Side-chain changes at the interface of an antibody Fv with Sulfobacillus THEM4

The starting design was an antibody Fv that sat across several strands and a short helix of the acyl-coenzyme A thioesterase THEM4 from Sulfobacillus. All structures and effects on binding were computational predictions rather than measurements.

Target sequence: MDEWQNNPCFICGNQNDQGMHVHFTYLPQEHLVQAEVVVTESWQGFKGIVHGGIIAGLLDDAMWHILWNETHVVSMTADLRVRYRKPLYINTPLLVIGKLVESTRRLMRAQAFIEQNQEVMASSEGTFLPAKGLHE

Starting Fv: VH: EVQLVQSGAEVKKPGESLKISCKGSGYTFTFLAIGWVRQMPGKGLEWMGIIYRFTGTTRYSPSFQGQVTISADKSITTAYLQWSSLKASDTAMYYCARRGVGKLAFAFALWGQGTLVTVSS VL: DIVMTQTPLSSPVTLGQPASISCRSSQSLVDSNGINYLSWLQQRPGQPPRLLIYEASKRASGVPDRFSGSGAGTDFTLKISRVEAEDVGVYYCMQTNQYPYTFGGGTKVEIK

Co-folded model of the target and the binder:
């Protein structure tokens, strides 16, 4: 279900012809979101390796999606911490998951992770603040 | 090719402990949940429980709560089903199954070959 | 727990003839987007279960088009349009709408 009409996001936006069109699936019973992604050459940093900024974008967007699905509160990233454990390779399937850590009226916290080749390649945590007016 | 590979058949006596395993091979994702299913001889399928290996979160069917332990190793590549004290009524085939991705996220598209556990005096 | 009731328990069928299996849930399996969290599994003799149908009506990869699923809410049907020898086995419906996940009791399809 597209919960944002005319989504322009370069990660998940259905209206962004230049974007990656990543689809996050919400798992309400597990309090997680997940997406399977194959990153193409357009998004590489070093040859054959996914750019670190793209990795951060995938993680951030996963966290945004779990927070939205669990709370229905529009939020903006206030702090993002990414740990790059191992290189992520283009043209190879990866799995991104996002999980809720904490939700209060003033702030929300989430974590996200990327798996490739059965290993955790990147991990992250983020703090998000409610963003009045963006949902309207 | 993507597979779930389970540990081999076991022959045990009542009161013994047992731990059987389920491990993905190929381009499997360890972040995806693993469920365990019992099939007693000549009977249907029974849902035992599920683990999300990454967080260690488990949920059990009420019939199996307190009867078995579902766990994963530190690397989260292997899921386990464990009994502290087997009973003859635990004789059954045990399957693991994994959740899918995308449209298959709410289905169990990948099944292990099964582990036959025989418990007899 | 959601109770899944399958009928018939046994379905002897002449080769080439259709088979129809019913599954009823004690609670609705549909979400607000119209998605039904109902799967059909096939278990051939001596083999593990195999996913045939997900979301009530969608065939899994590699499943022949003679298998079709239908229904919504609480009432679901699996049809085999022309039964072949390889279709012998036990068929289960399974709900994944809420924990604990539950199966129907199974329907044995066999050739008369």
């Amino acid at each position: 279900m597209d919960e944002w009409q005319n989504n322009p996001c370069f990660i998940c936006g259905n209206q962004n012809d230049q974007g990656m069109h990543v689809h996050f699936t919400y798992l309400p019973q597990e309090h997680l979101v997940q997406a399977e992604v194959v990153v193409t050459e357009s998004w590489q940093g070093f040859k054959g390796i996914v750019h670190g900024g793209i990795i951060a974008g995938l993680l951030d967007d996963a966290m945004w999606h779990i927070l939205w699905n669990e709370t229905h509160v529009v939020s903006m990233t206030a702090d993002l911490r990414v740990r790059y454990r191992k290189p992520l390779y283009i043209n190879t399937p990866l799995l991104v998951i996002g999980k809720l850590v904490e939700s209060t009226r003033r702030l929300m916290r989430a974590q996200a992770f990327i798996e490739q080749n059965q290993e955790v390649m990147a991990s992250s945590e983020g703090t998000f603040l409610p963003a009045k007016g963006l949902h309207e | 090719e993507v597979q779930l590979v389970q540990s081999g058949a076991e022959v045990k006596k009542p009161g013994e402990s047992l731990k059987i395993s389920c491990k993905g091979s190929g381009y499997t994702f360890t972040f995806l949940a693993i469920g365990w299913v019992r099939q007693m001889p000549g009977k249907g399928l029974e849902w035992m429980g599920i683990i999300y290996r990454f967080t260690g979160t488990t949920r059990y069917s009420p019939s199996f709560q307190g009867q078995v332990t579902i766990s994963a190793d530190k690397s989260i590549t292997t899921a386990y089903l464990q009994w502290s004290s087997l009973k003859a009524s635990d004789t059954a085939m045990y399957y693991c199954a994994r959740r899918g991705v995308g449209k298959l996220a709410f289905a169990f598209a990948l099944w292990g070959q099964g582990t036959l556990v025989t418990v007899s005096s | 727990d959601i109770v899944m009731t399958q009928t018939p328990l046994s379905s002897p069928v002449t080769l080439g003839q259709p088979a129809s299996i019913s599954c009823r849930s004690s609670q609705s399996l549909v979400d607000s987007n119209g998605i039904n969290y109902l799967s059909w599994l096939q278990q051939r003799p001596g083999q593990p279960p195999r996913l045939l149908i997900y979301e009530a009506s969608k065939r899994a990869s590699g499943v022949p088009d003679r298998f079709s699923g239908s229904g919504a809410g609480t009432d679901f049907t699996l049809k085999i349009s022309r039964v072949e020898a390889e279709d012998v086995g036990v068929y289960y419906c399974m709900q994944t709408n809420q924990y604990p996940y539950t199966f129907g009791g199974g329907t044995k399809v066999e050739i008369k």

Binder residues are marked HC (heavy chain) or LC (light chain), with sequential numbering along each chain. HC F29, F31 and F54 covered a hydrophobic patch formed by target L95, I97 and F113, while HC T30 and F31 hydrogen-bonded to target E115. At the helix, HC R99 formed a salt bridge with target E30, and CDR-L3 hydrogen-bonded to target Q29. Each candidate was built on the best design so far, the parent sequence, and compared with it.

The first candidate combined HC F29V, F31N and F54R, and predicted affinity decreased sharply. No reliable pose emerged. All three rings had lain on the hydrophobic patch, so smaller, polar or charged replacements probably covered it poorly.

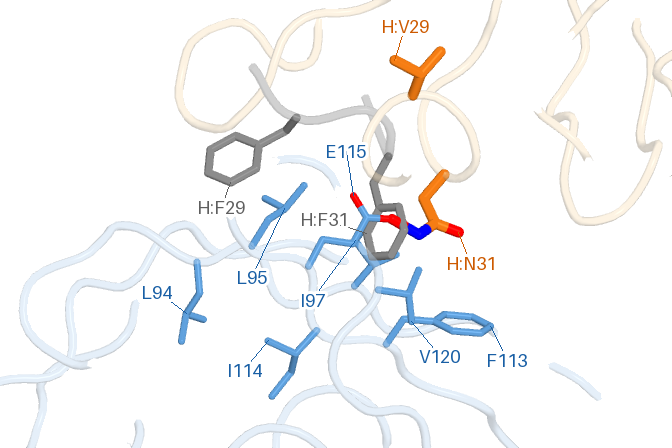
HC F31N and F29V near target L95, I97 and E115, with old side chains gray, new ones orange and target residues blue. These views use one predicted model apiece and draw its polar contacts as dashes; only those that persist from model to model count as bonds in the text.

With HC F31H, HC F54L and LC N33K, predicted affinity decreased. The histidine added a hydrogen bond to target E115 but gave up target L95, F113 and V120, and the leucine kept target F113 while losing I97. LC position 33 remained marginal. Reduced hydrophobic contact may have outweighed the new bond.

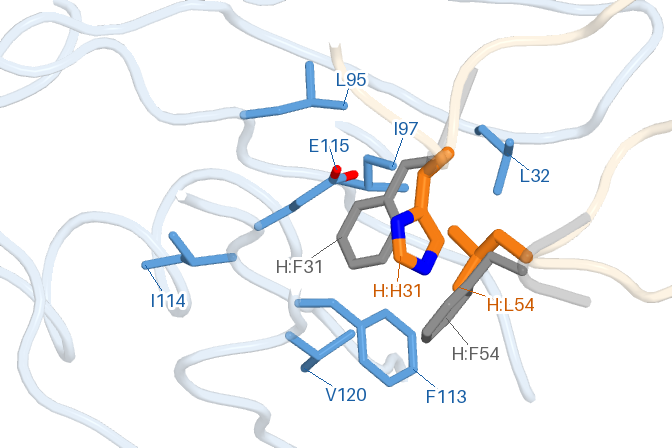
HC F31H and F54L beside target I97, F113 and E115.

HC A33K, R99N and G100T produced a large decrease in predicted affinity, and the complex could not be modelled with confidence. HC A33 had made no stable contact, whereas the HC G100 backbone had bonded to target Q34. Losing the charge that paired with target E30 plausibly contributed.

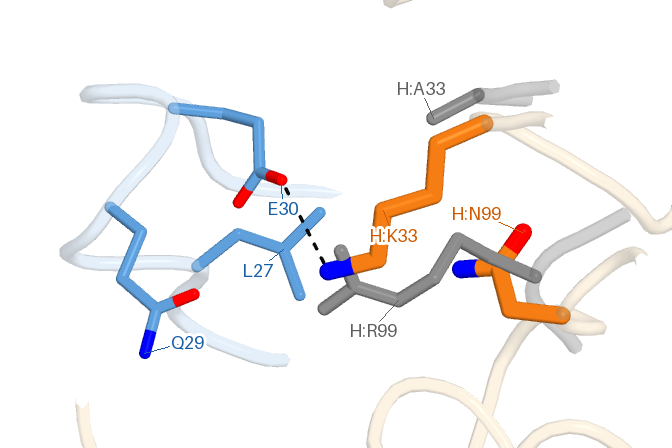
HC A33K and R99N with target L27, Q29 and E30.

For HC F31K with LC T96W and Y99K, predicted affinity fell steeply, leaving no dependable pose. Lysine was probably ill-suited to the hydrophobic surroundings of HC F31, and the LC changes may have disturbed hydrogen bonds to target Q29 and E30.

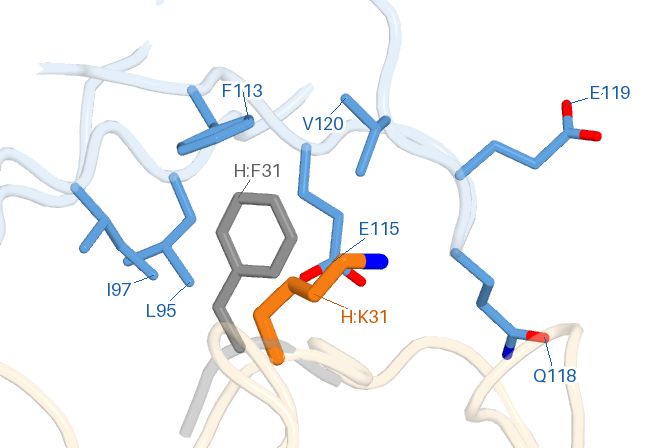
HC F31K beside target L95, I97, F113 and V120.

HC T30Y, HC F31N and LC T96Q together greatly decreased predicted affinity. Both HC positions kept their backbone bonds to target E115, and the asparagine gained a side-chain bond as the threonine's was lost. However, the hydrophobic contacts of HC F31 disappeared, as did the LC T96 backbone bond to target Q29. New packing elsewhere, including HC F54 against target V120, apparently did not compensate.

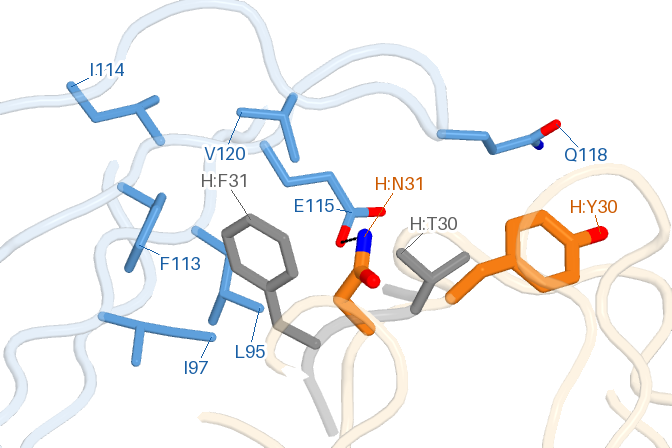
HC F31N and T30Y near target F113, E115 and Q118.

The candidate bearing HC F54N, R99E and V101A had much lower predicted affinity and no trustworthy pose. Glutamate would be expected to repel target E30, the arginine's former partner. The other changes reduced the hydrophobic side chains that had met target I97, F113 and E36.

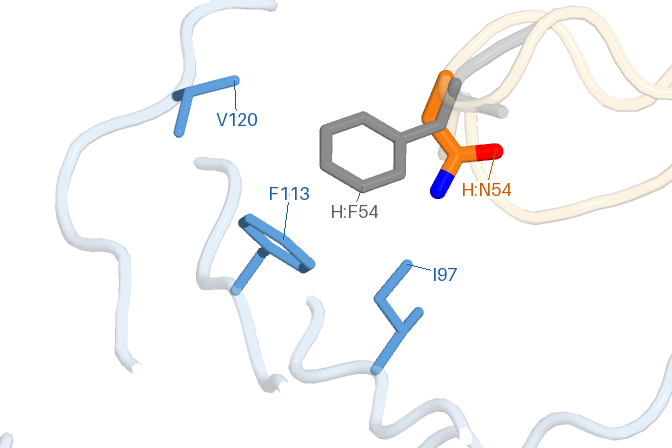
HC F54N overlaid on the parent's pose, with target I97, F113 and V120.

When HC L32Y, Y52W and G100T were introduced, predicted affinity decreased markedly. The original residues had contacted target L95, L32 and Q34, respectively. Each replacement was larger, suggesting crowding, but the pose was too uncertain to confirm this.

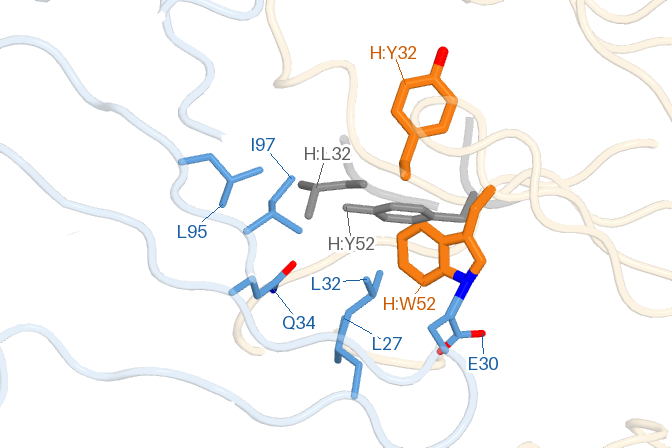
HC Y52W and L32Y near target L32, Q34 and L95.

HC F31H, HC F106L and LC S32K increased predicted affinity. The histidine covered less of the hydrophobic patch but stayed against target F113 and added a hydrogen bond to target E115. At HC position 106, contact moved from target L27 and P28 to T25, while the previously unengaged LC position 32 only grazed target H72. The unchanged HC Y27 gained packing on target P93 and hydrogen bonds to the backbones of target P93 and N117. Since HC F31H had also appeared in a poorer candidate, it could not be credited alone. All three changes entered the parent sequence.

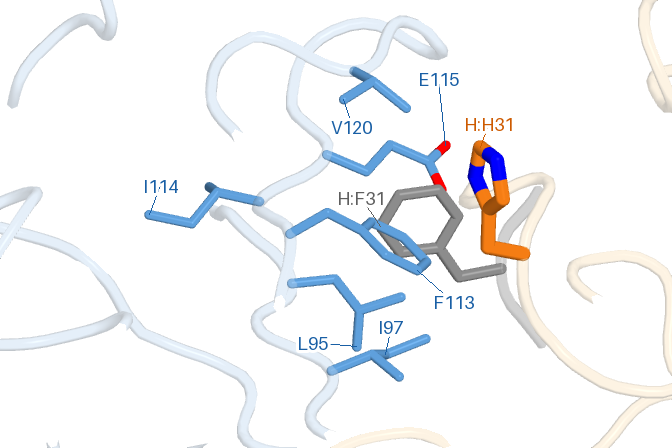
HC F31H with target L95, I97, F113 and E115.

With HC T28Q, HC F54V and LC Y37M, predicted affinity increased greatly. The valine retained target L32, I97 and F113 and lost only K99, suggesting that a compact hydrophobic residue sufficed. HC position 28 remained peripheral, and the methionine gave up the tyrosine's contact with target P28. Elsewhere, HC L106 reached target L27, and LC K32 packed against and hydrogen-bonded to target Y26, although bonds from HC R59 to target Q29 and HC G100 to target Q34 were lost. These mixed shifts did not clearly explain so large a gain. All three changes were carried forward.

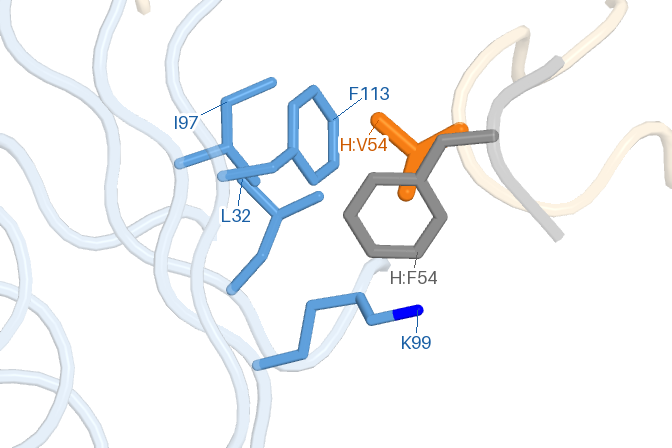
HC F54V among target L32, I97, K99 and F113.

HC T30H, HC V54W and LC Y99T decreased predicted affinity substantially relative to this new parent sequence. The histidine lacked the threonine's side-chain bond to target E115. The tryptophan, perhaps too bulky for the valine's site, left the hydrophobic patch and merely brushed target K99. LC position 99 remained marginal, but LC T96 and Y101 lost their bonds to target Q29, and HC G102 its bond to target T25.

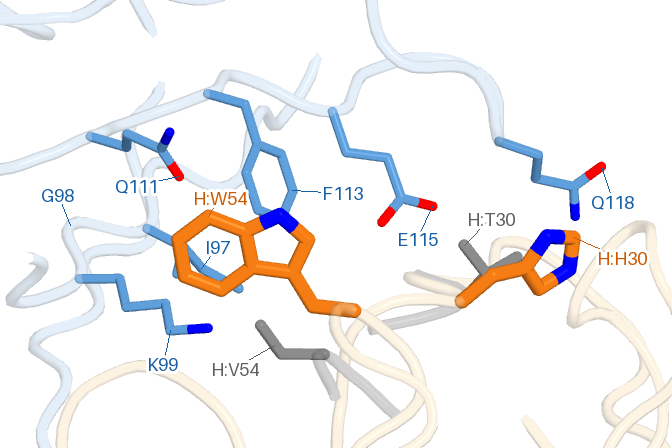
HC V54W and T30H near target I97, K99, F113 and E115.

Combining HC F29K, HC R99N and LC Y101T sharply lowered predicted affinity and left the binding mode unresolved. The changes probably weakened three anchors at once: aromatic packing on target P93, L94 and L95, the salt bridge to target E30, and a hydrogen bond to target Q29.

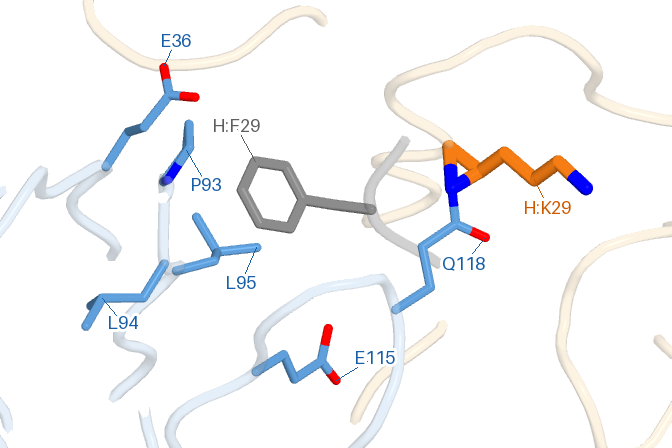
HC F29K beside target P93, L94, L95 and E115.

For HC Y27T, Y52L and R99Y, the decrease in predicted affinity was large, and no credible pose was found. Threonine was probably too short to bridge target P93 and N117 as HC Y27 had. The other changes replaced two residues that had contacted target E30, including its charged partner.

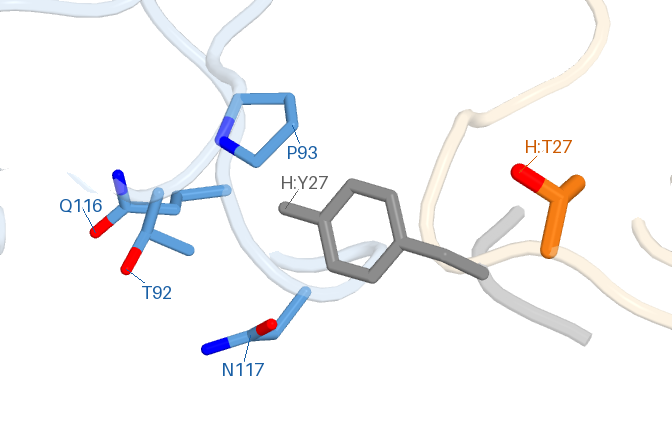
HC Y27T with target T92, P93 and N117.

HC Y27H, F29V and G102S gave far lower predicted affinity, without a reliable complex. Smaller side chains may have loosened the packing around target P93, and serine may have altered the glycine backbone that had bonded to target T25 and Q34.

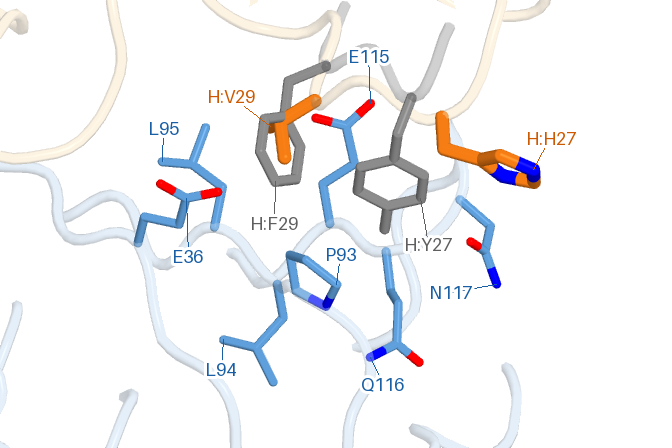
HC F29V and Y27H near target P93, L95 and N117.

After the changes HC Y27M, HC L106K and LC Y101R, predicted affinity dropped steeply. The methionine made only a backbone bond to target Q118, in place of the tyrosine's contacts with target T92, P93 and N117. The lysine kept target T25 but lost L27, and the arginine bonded to target Q29 without packing against it. Contacts from HC L32, HC G102 and LC N33 were also lost, suggesting a broadly looser fit.

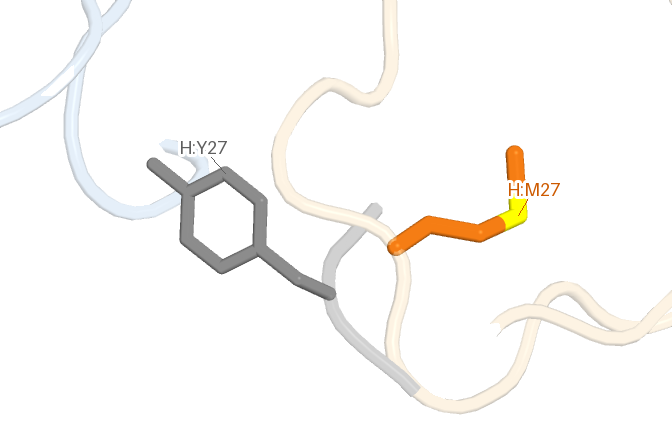
HC Y27M, with the parent binder overlaid on the candidate's pose.

HC Y27W, HC R99H and LC N33L strongly decreased predicted affinity, and the Fv could not be placed confidently. Tryptophan lacked the tyrosine hydroxyl, a largely neutral histidine was a doubtful partner for target E30, and leucine could not reproduce the side-chain bond to target N69. Any of these could have contributed.

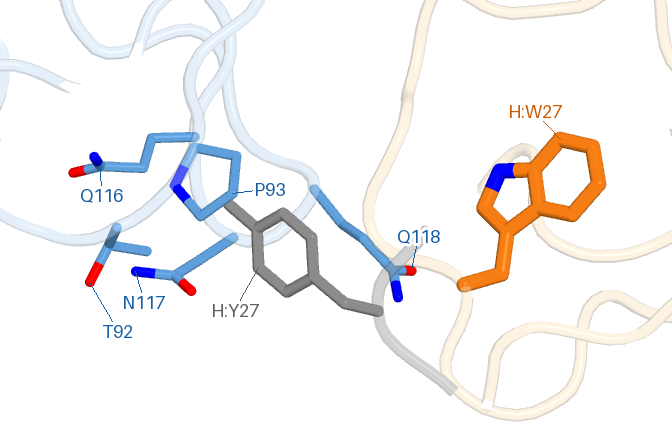
HC Y27W overlaid on the parent's pose, with target T92, P93 and N117.

The best design overall carried HC T28Q, F31H, F54V and F106L together with LC S32K and Y37M. Its predicted affinity was far above that of the starting design, and its interface was modelled confidently.

Final Fv: VH: EVQLVQSGAEVKKPGESLKISCKGSGYQFTHLAIGWVRQMPGKGLEWMGIIYRVTGTTRYSPSFQGQVTISADKSITTAYLQWSSLKASDTAMYYCARRGVGKLALAFALWGQGTLVTVSS VL: DIVMTQTPLSSPVTLGQPASISCRSSQSLVDKNGINMLSWLQQRPGQPPRLLIYEASKRASGVPDRFSGSGAGTDFTLKISRVEAEDVGVYYCMQTNQYPYTFGGGTKVEIK

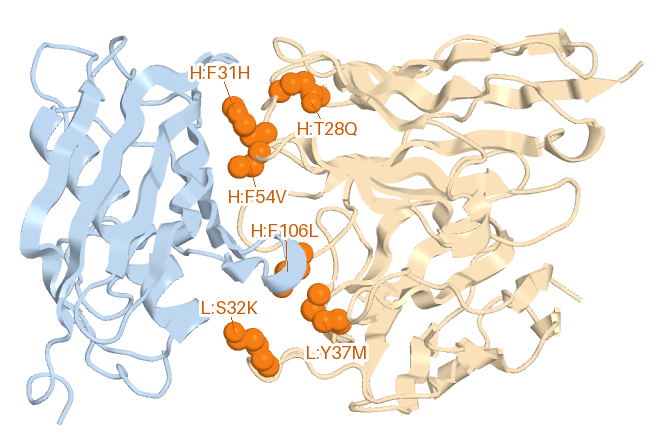
The whole final complex, with the target pale blue, the binder pale orange and side chains that differ from the start as orange spheres.

Because changes always came in groups, preferences at single positions remained inferences. The predictions favored tyrosine at HC 27 for the target loops at P93 and N117, phenylalanine at HC 29 against target P93 to L95, and hydrogen-bonding threonine and histidine at HC 30 and 31 for target E115. They also favored aliphatic residues at HC 54 and 106, arginine at HC 99 opposite target E30, and glycine at HC 102 beside target T25 and Q34. LC K32 at target Y26 and CDR-L3 hydrogen bonds to target Q29, including that of LC Y101, supported this arrangement. The combinations to avoid were those that put charged or small polar residues on the hydrophobic patch, placed tryptophan at HC 54, or replaced HC Y27, F29 or R99.